# A helical minibinder against GreA

The starting design is a 71-residue minibinder that sets its second and third helices against bacterial transcription elongation factor GreA.

Target sequence: MSKKHLLTQEGLEKLKKELDLLTGQRRKEVIERIQEAVAHGDLSENADYAQAKEEQSFIEGRIQELEEILKNAEIIKAGGHSNIVTVGSTVKVHANGSERSYTIVGSNEANPAAGKISNESVVGQKLLGSKRGDKVSIETPGGKSMYEVLEIS

Starting binder: MSERRVRELFRLLLRKMREAIRRGDFEEFKEYFGEYLELGSRNPRIEKEIDREKMAVLRMFHRAKRRAAAQ

Computed backbone of the complex, before any changes:
């Protein structure tokens, strides 16, 4: 039984766009590369053929992965009017003398460099269920830090 | 489509590719090979089962191309 995948509407649309590109343009392009490689010569020493077949395998594997995710997707709403942190919320916190914003997302959408943290991460788990004004202690590899929730959107 | 039908379609495409090669119709070969690759992209496990037959057809194609170029 497949695992359910939590996605925002934005995340869903991004994955759908990727799937459309792969099943349309990329699939066709790699097939043409394979045909070209075959047309050019001996397959036993044909690096272009081997590379194109590897690319085809990667593309088809990613398509399969995306189809599974989209089949089992559960759409979560952004919590913009909630006074409680939920998946989909963007939370502004005060920590270590500065303000930071985190958007709580499903694991498939996590991008820590962009402030999108997984609902399954240590920080995400501690922030879920918090209200404005709450202070939560979060233990990270760098030590224990106090996070104060300033805004929820 | 059942796996039996997919295998039957692969075999048909391989047969058509061989026939095109024997006629020296390399554009027709390319068209059927494209169809073979599209079917394989959606059925990778079954394509693996028949990979040896495909490689034999591709070797046949190269031999035929070399002979045509020498004439």
């Amino acid at each position: 039984m497949s695992k359910k995948h939590l996605l925002t509407q934005e995340g869903l649309e991004k994955l759908k766009k990727e799937l459309d590109l792969l099943t349309g343009q990329r699939r066709k392009e790699v097939i043409e590369r394979i045909q070209e490689a075959v047309a050019h010569g001996d397959l036993s020493e044909n690096a272009d053929y081997a590379q194109a077949k590897e690319e085809q395998s990667f593309i088809e594997g990613r398509i399969q992965e995306l189809e599974e995710i989209l089949k089992n997707a559960e759409i979560i709403k952004a919590g913009g009017h909630s006074n409680i942190v939920t998946v989909g919320s963007t939370v502004k916190v005060h920590a270590n003398g500065s303000e930071r914003s985190y958007t709580i997302v499903g694991s498939n959408e996590a991008n820590p460099a962009a402030g999108k943290i997984s609902n399954e991460s240590v920080v995400g788990q501690k922030l879920l269920g918090s209200k404005r004004g709450d202070k939560v202690s979060i233990e990270t590899p760098g030590g224990k830090s106090m996070y104060e929730v300033l805004e929820i959107s | 489509m059942s796996e039996r039908r997919v295998r039957e379609l692969f075999r048909l495409l391989l047969r058509k590719m061989r026939e095109a090669i024997r006629r020296g119709d390399f554009e027709e070969f390319k068209e059927y090979f494209g169809e073979y690759l599209e079917l394989g992209s959606r059925n990778p496990r079954i394509e693996k089962e028949i990979d040896r037959e495909k490689m034999a057809v591709l070797r046949m194609f190269h031999r035929a191309k070399r002979r045509a170029a020498a004439q």

On binder helix 2, Phe33 and Leu37 cover a helical stripe formed by target Ile31, Ile34, Gln35 and Val38. On helix 3, Met55, Leu58, Phe61 and His62 gather around target Val38 and the loop from Gly41 to Leu43. All structures and effects described here come from a computer prediction of the interface, with nothing measured. Each candidate carries mutations in the binder and is compared with the baseline, the best design up to that point.

## The hydrophobic centre

Leucine 37 to methionine is predicted to be severely damaging. The leucine rests against target Ile31 and Ile34, whereas the mutant has no reliable placement. Methionine is also hydrophobic, so shape probably matters here.

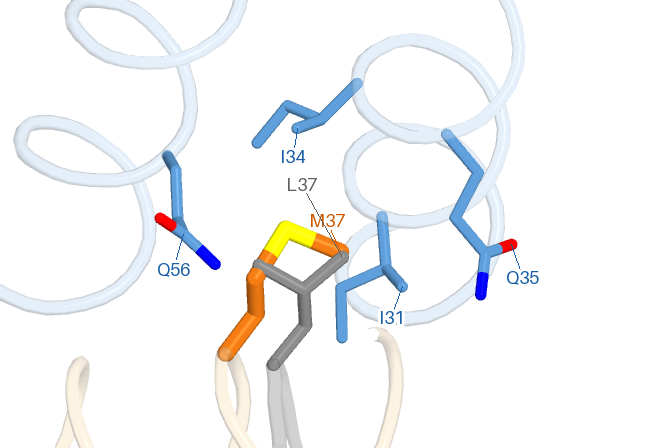
Leucine 37 to methionine, with the old side chain gray, the new one orange, and target Ile31, Ile34, Gln35 and Gln56 blue. The close-ups each come from a single predicted structure, whose polar contacts are dashed; some don't hold up in repeat predictions, and the text doesn't count them.

Combining phenylalanine 33 to isoleucine, glycine 34 to alanine and leucine 58 to methionine is predicted to be very damaging. Two side chains that meet target Val38 change, along with a helix 2 glycine that grazes target Gln35. No convincing complex remains to show which matters most.

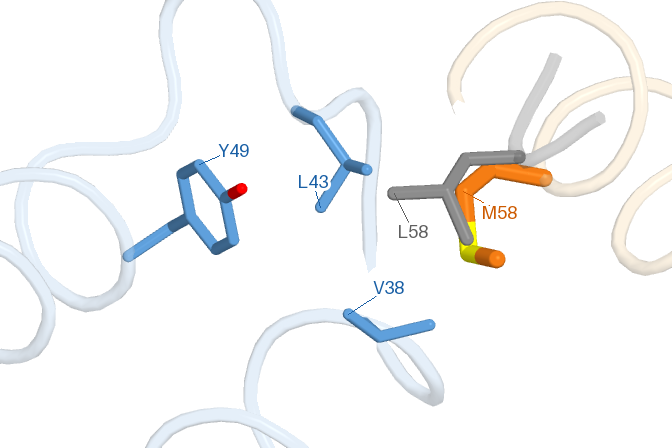
Leucine 58 to methionine, beside target Val38, Leu43 and Tyr49.

For leucine 37 to proline, glutamate 38 to isoleucine and serine 41 to isoleucine, the predicted effect is severely damaging. The original helix 2 residues touch target Ile31, Ile34 and Glu60, while the candidate's position is uncertain. Proline could disrupt the helix, although its effect is not isolated.

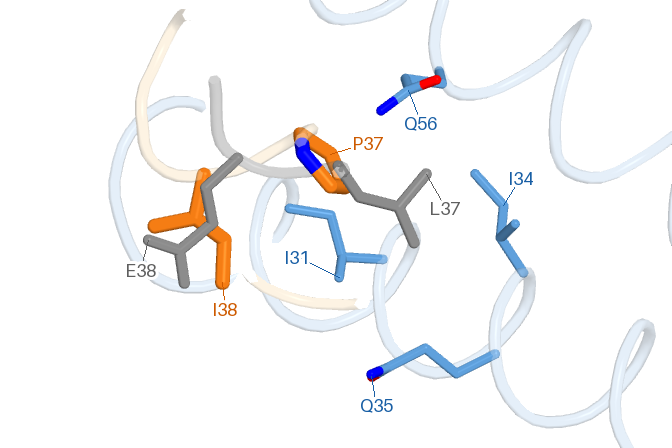
Leucine 37 to proline and glutamate 38 to isoleucine, overlaid on the earlier pose near target Ile31, Ile34, Gln35 and Gln56.

A candidate with phenylalanine 33 to glutamine, glycine 34 to serine and lysine 54 to arginine is predicted to be damaging. Binder Gln33 keeps target Val38 but loses Ile34 and Gln35. Binder Ser34 hardly reaches the surface, and Arg54, on helix 3, preserves a hydrogen bond to target Tyr49. Reduced hydrophobic cover is a plausible cause.

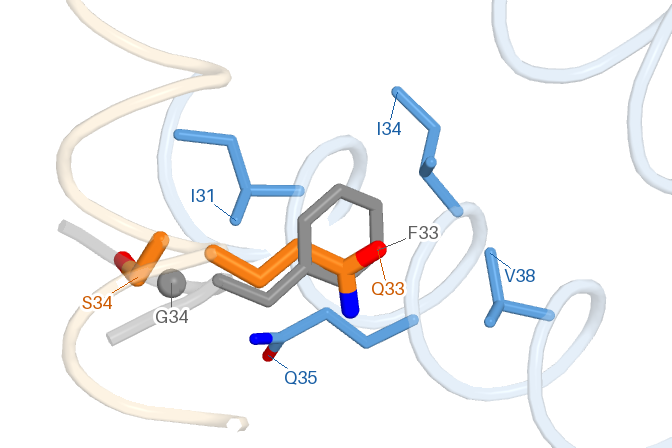
Phenylalanine 33 to glutamine and glycine 34 to serine, with target Ile31, Ile34, Gln35 and Val38.

Together, phenylalanine 33 to tyrosine, leucine 37 to isoleucine and leucine 58 to threonine are predicted to be damaging. The binder adopts a different pose, with Tyr33 against target Leu22 and Phe58, Ile37 against target Glu18, Leu21, Leu22 and Arg26, and Thr58 hydrogen-bonded to target Glu55. The move suggests that the altered face no longer complements the original stripe.

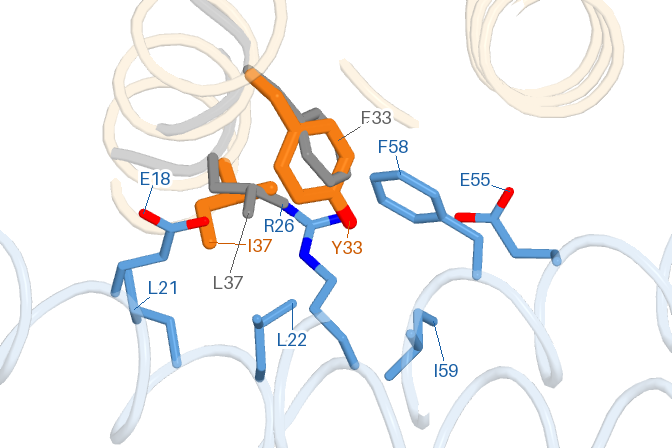
Leucine 37 to isoleucine and phenylalanine 33 to tyrosine, with the old binder overlaid on the new pose near target Glu18, Leu21, Leu22, Arg26 and Phe58.

Changing lysine 30 to leucine, leucine 37 to glycine and leucine 58 to phenylalanine is predicted to be highly damaging. In the baseline, these positions supply a backbone hydrogen bond to target Gln35 and hydrophobic contacts from both helices. The candidate cannot be placed reliably, perhaps because glycine removes a central side chain and loosens helix 2.

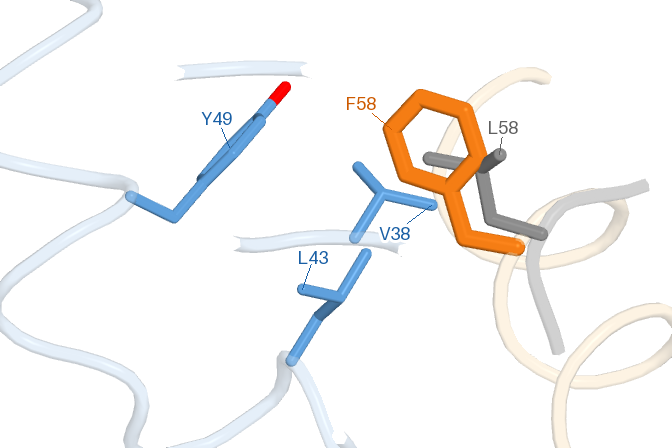
Leucine 58 to phenylalanine, near target Val38, Leu43 and Tyr49.

On its own, phenylalanine 33 to tyrosine is predicted to be severely damaging. The original ring lies against target Ile34, Gln35 and Val38, and one added hydroxyl leaves no credible arrangement. There may be neither room nor a hydrogen-bond partner for it.

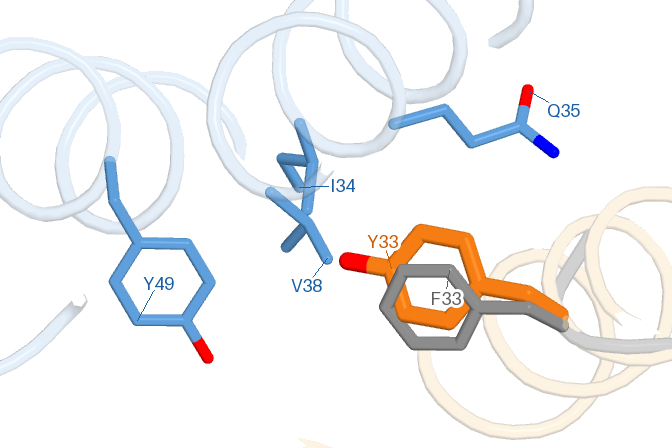
Phenylalanine 33 to tyrosine, overlaid on the earlier pose with target Ile34, Gln35, Val38 and Tyr49.

## Around the target's Leu43 and the neighbouring helix

The prediction for lysine 30 to tyrosine, serine 41 to lysine and methionine 55 to tyrosine is very damaging. These positions originally meet target Gln35, Glu60 and Leu43, respectively. All three become bulkier, so crowding is possible, but without a dependable structure the cause stays open.

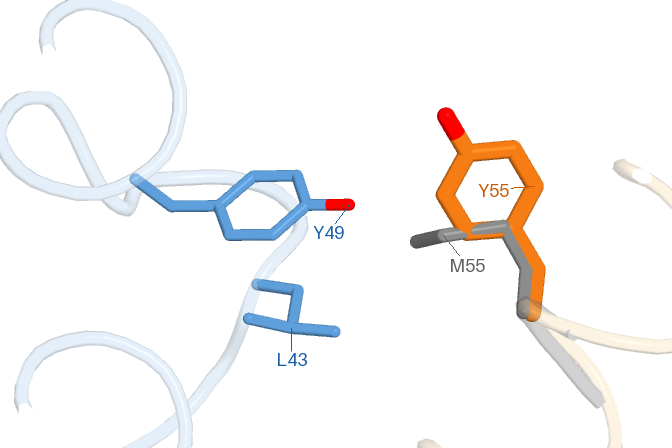
Methionine 55 to tyrosine, overlaid on the earlier pose beside target Leu43 and Tyr49.

Leucine 58 to phenylalanine alone is predicted to be damaging. The ring retains the leucine's contacts with target Val38 and Leu43 and adds Tyr49, so the contacts do not explain the decline.

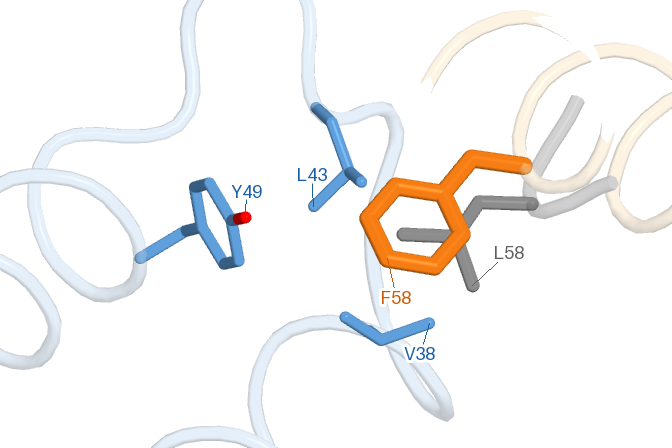
Leucine 58 to phenylalanine, facing target Val38, Leu43 and Tyr49.

Shortening leucine 58 to valine is also predicted to be damaging. Valine reaches target Val38 but no longer Leu43. Nearby, binder Phe33, Phe61 and His62 lose touch with target Ile34, Val38 and Leu43, respectively, which suggests that the smaller residue loosens the surrounding cluster.

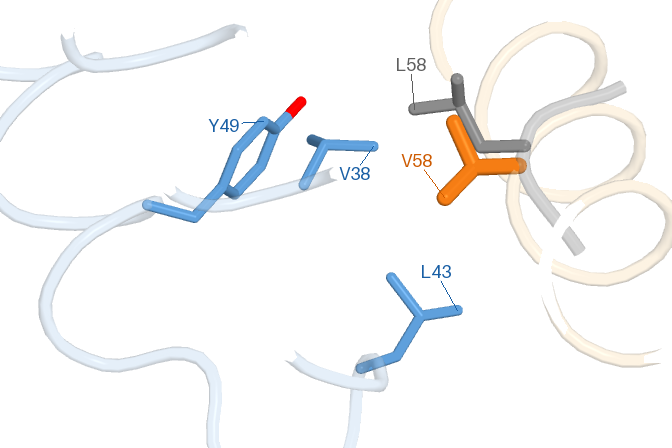
Leucine 58 to valine, with target Val38, Leu43 and Tyr49.

On helix 2, leucine 37 to threonine is predicted to be severely damaging. No trustworthy pose emerges, and a short, polar side chain probably cannot cover target Ile31 and Ile34. Like the methionine result, this points to a requirement for leucine's particular shape.

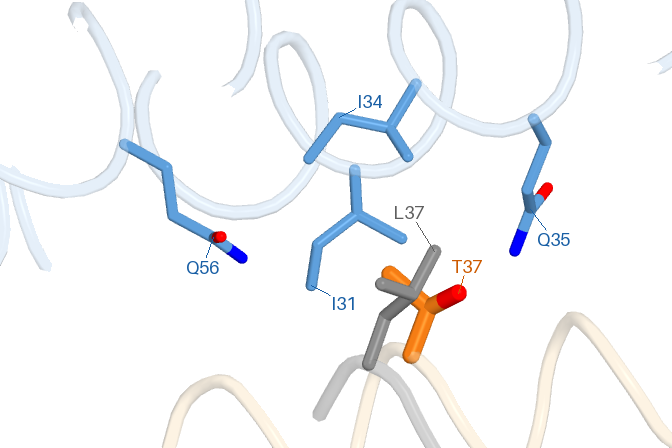
Leucine 37 to threonine, beside target Ile31, Ile34, Gln35 and Gln56.

## From the target's Tyr49 and Lys53 across to Gln35

Glutamate 38 to asparagine, lysine 54 to arginine and phenylalanine 61 to tyrosine are jointly predicted to be damaging. Binder Asn38 only skims target Arg27 and Ile31, where glutamate lay against Ile31, while binder Tyr61 keeps its contact with target Val38. The arginine, like the lysine, hydrogen-bonds to target Tyr49 but holds a positive charge near target Lys53. Thinner contact at position 38 may contribute.

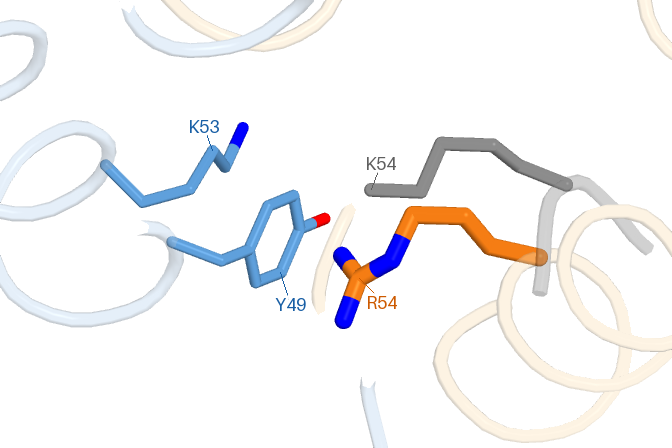
Lysine 54 to arginine, near target Tyr49 and Lys53.

Mutating lysine 54 to leucine is predicted to be advantageous, and this candidate becomes the baseline. Leucine gives up the hydrogen bond and only brushes target Tyr49, but it removes the positive charge beside target Lys53. Elsewhere, binder Arg66 gains a salt bridge to target Asp42, and binder Met55 loses contact with target Leu43. Relief of repulsion plausibly outweighs the lost bond.

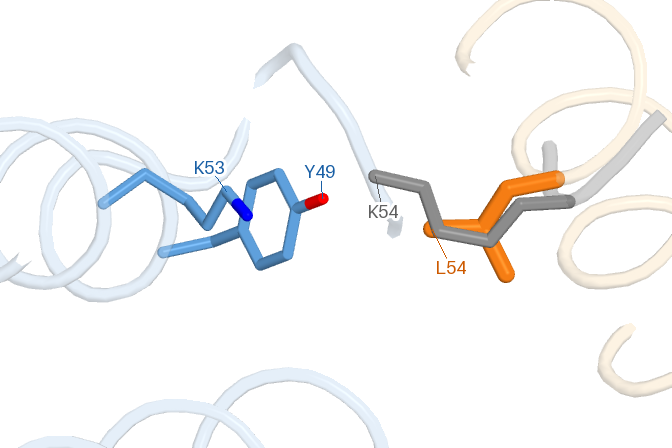
Lysine 54 to leucine, near target Tyr49 and Lys53.

Adding phenylalanine 33 to glutamine, serine 41 to asparagine and methionine 55 to phenylalanine is predicted to be highly damaging. In the baseline these positions contact the target's central stripe, Glu60 and Tyr49, respectively, but the candidate has no well-defined placement. Losing the ring at position 33 is a reasonable suspect, though the other mutations may share the blame.

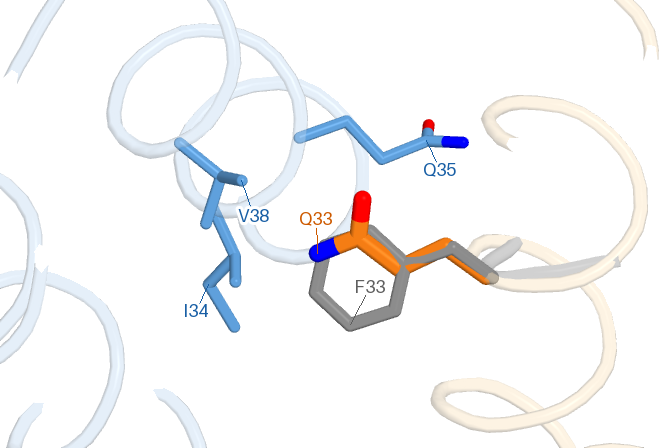
Phenylalanine 33 to glutamine, overlaid on the earlier pose with target Ile34, Gln35 and Val38.

Lysine 30 to arginine, on helix 2, is predicted to be advantageous and joins Leu54 in the baseline. The backbone hydrogen bond to target Gln35 persists, and the arginine now lies along that residue and forms a further hydrogen bond with it. Its longer reach and flat guanidinium group seem well suited to the glutamine amide.

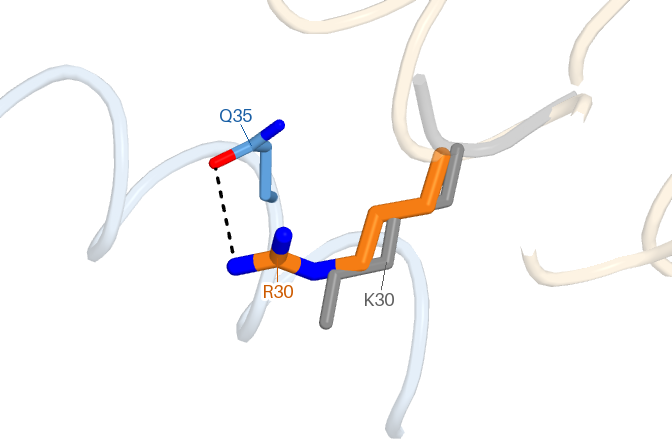
Lysine 30 to arginine, beside target Gln35.

## The charged edge, the central stripe and the loop

Arginine 42 to lysine is predicted to be tolerated, with essentially no change, so the baseline keeps arginine. Either residue on helix 2 places a positive charge near target Arg27, which may be why the exchange matters so little.

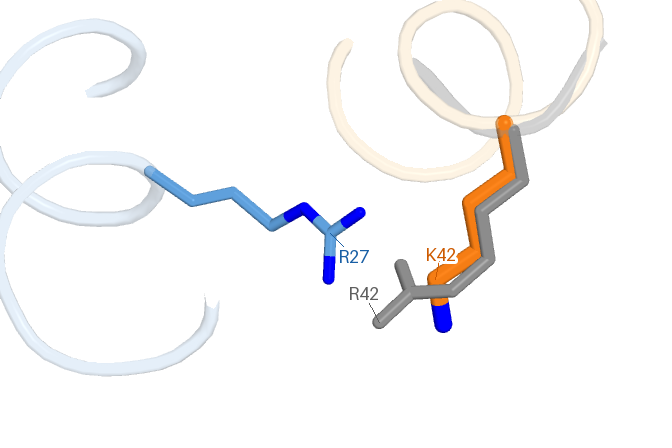
Arginine 42 to lysine, beside target Arg27.

As a single mutation, phenylalanine 33 to isoleucine is predicted to be severely damaging. Contact with target Ile34, Gln35 and Val38 dwindles to a glancing touch on Gln35. Binder Phe29 and Phe61 pick up target Val38 and Ala39, respectively, without making up the loss. Isoleucine branches close to the backbone and probably cannot fill the ring's space.

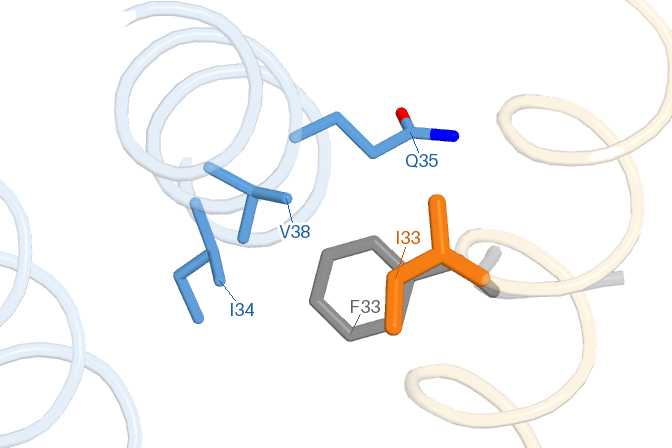
Phenylalanine 33 to isoleucine, with target Ile34, Gln35 and Val38.

The combination of phenylalanine 29 to glutamate, phenylalanine 33 to leucine and leucine 58 to isoleucine is predicted to be tolerated, about level with the baseline, and is not carried forward. Position 29, on helix 2, has no consistent target contact either way. Binder Leu33 loses target Ile34 but holds Gln35 and Val38, while binder Ile58 keeps target Val38 and loses Leu43. Binder Phe61 gains target Ala39. Leucine appears to replace the ring better than isoleucine does, although the accompanying mutations blur that comparison.

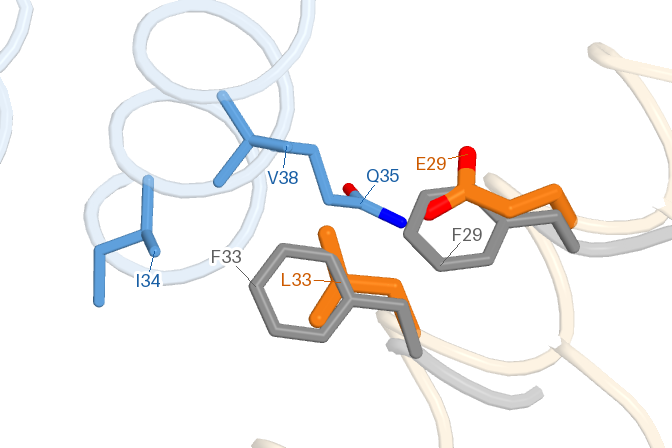
Phenylalanine 33 to leucine and phenylalanine 29 to glutamate, with target Ile34, Gln35 and Val38.

A candidate carrying serine 41 to glutamate, proline 44 to glycine and histidine 62 to glutamine is predicted to be advantageous and becomes the baseline. Binder Glu41 forms a salt bridge with target Arg27 while still touching target Glu60, now a like charge. Binder Arg42 gains a salt bridge to target Glu67. On helix 3, position 44 makes no lasting contact before or after. Binder Gln62 keeps the histidine's hydrogen bonds to the target backbone at Val38 and Gly41 and adds one at Leu43, though it no longer presses against target Gly41 and Asp42. Both charge pairing and the amide's fit to the loop could help, but their contributions cannot be separated.

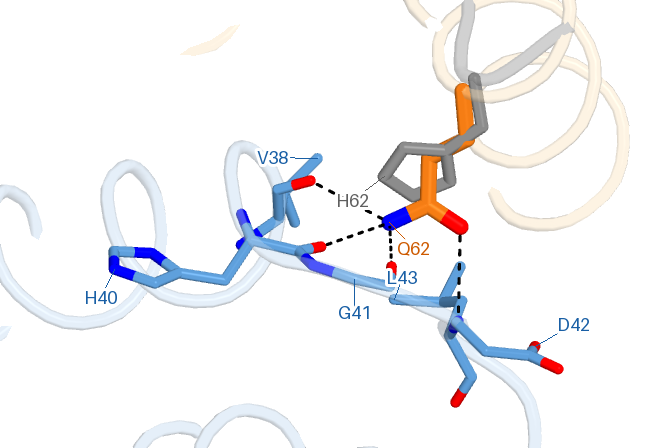
Histidine 62 to glutamine, with target Val38, His40, Gly41, Asp42 and Leu43.

## The whole interface

The best design combines lysine 30 to arginine, serine 41 to glutamate, proline 44 to glycine, lysine 54 to leucine and histidine 62 to glutamine. It is predicted to be far better than the start, and its interface is modelled with confidence.

Final binder: MSERRVRELFRLLLRKMREAIRRGDFEEFREYFGEYLELGERNGRIEKEIDRELMAVLRMFQRAKRRAAAQ

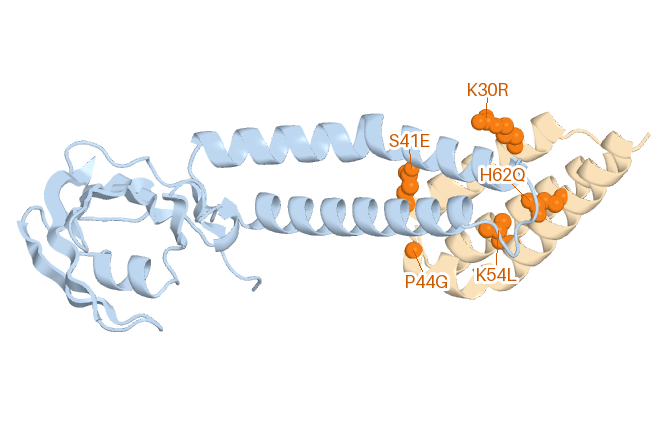
The final complex, with the target pale blue, the binder pale orange and side chains that differ from the start as orange spheres.

The predictions favor a closely fitted hydrophobic centre. Binder Leu37 covers target Ile31 and Ile34, and every candidate that replaces it fares worse. Binder Phe33 spans target Ile34, Gln35 and Val38, while binder Leu58, flanked by Met55 and Phe61, meets target Val38, Leu43 and Tyr49. Leucine at 33 and isoleucine at 58 are tolerated in one combination. The single mutations argue against methionine or threonine at 37, tyrosine or isoleucine at 33, and phenylalanine or valine at 58.

The predicted gains lie around that centre. They favor arginine at 30 to engage target Gln35, and an uncharged leucine at 54 in place of a positive charge beside target Lys53. As part of a joint change, they also favor glutamate at 41 facing target Arg27 and glutamine at 62 bonding to the target loop's backbone. Binder Arg42, Glu47 and Lys65 complete this polar rim, pairing respectively with target Glu67, Lys53 and the backbone of Ala39.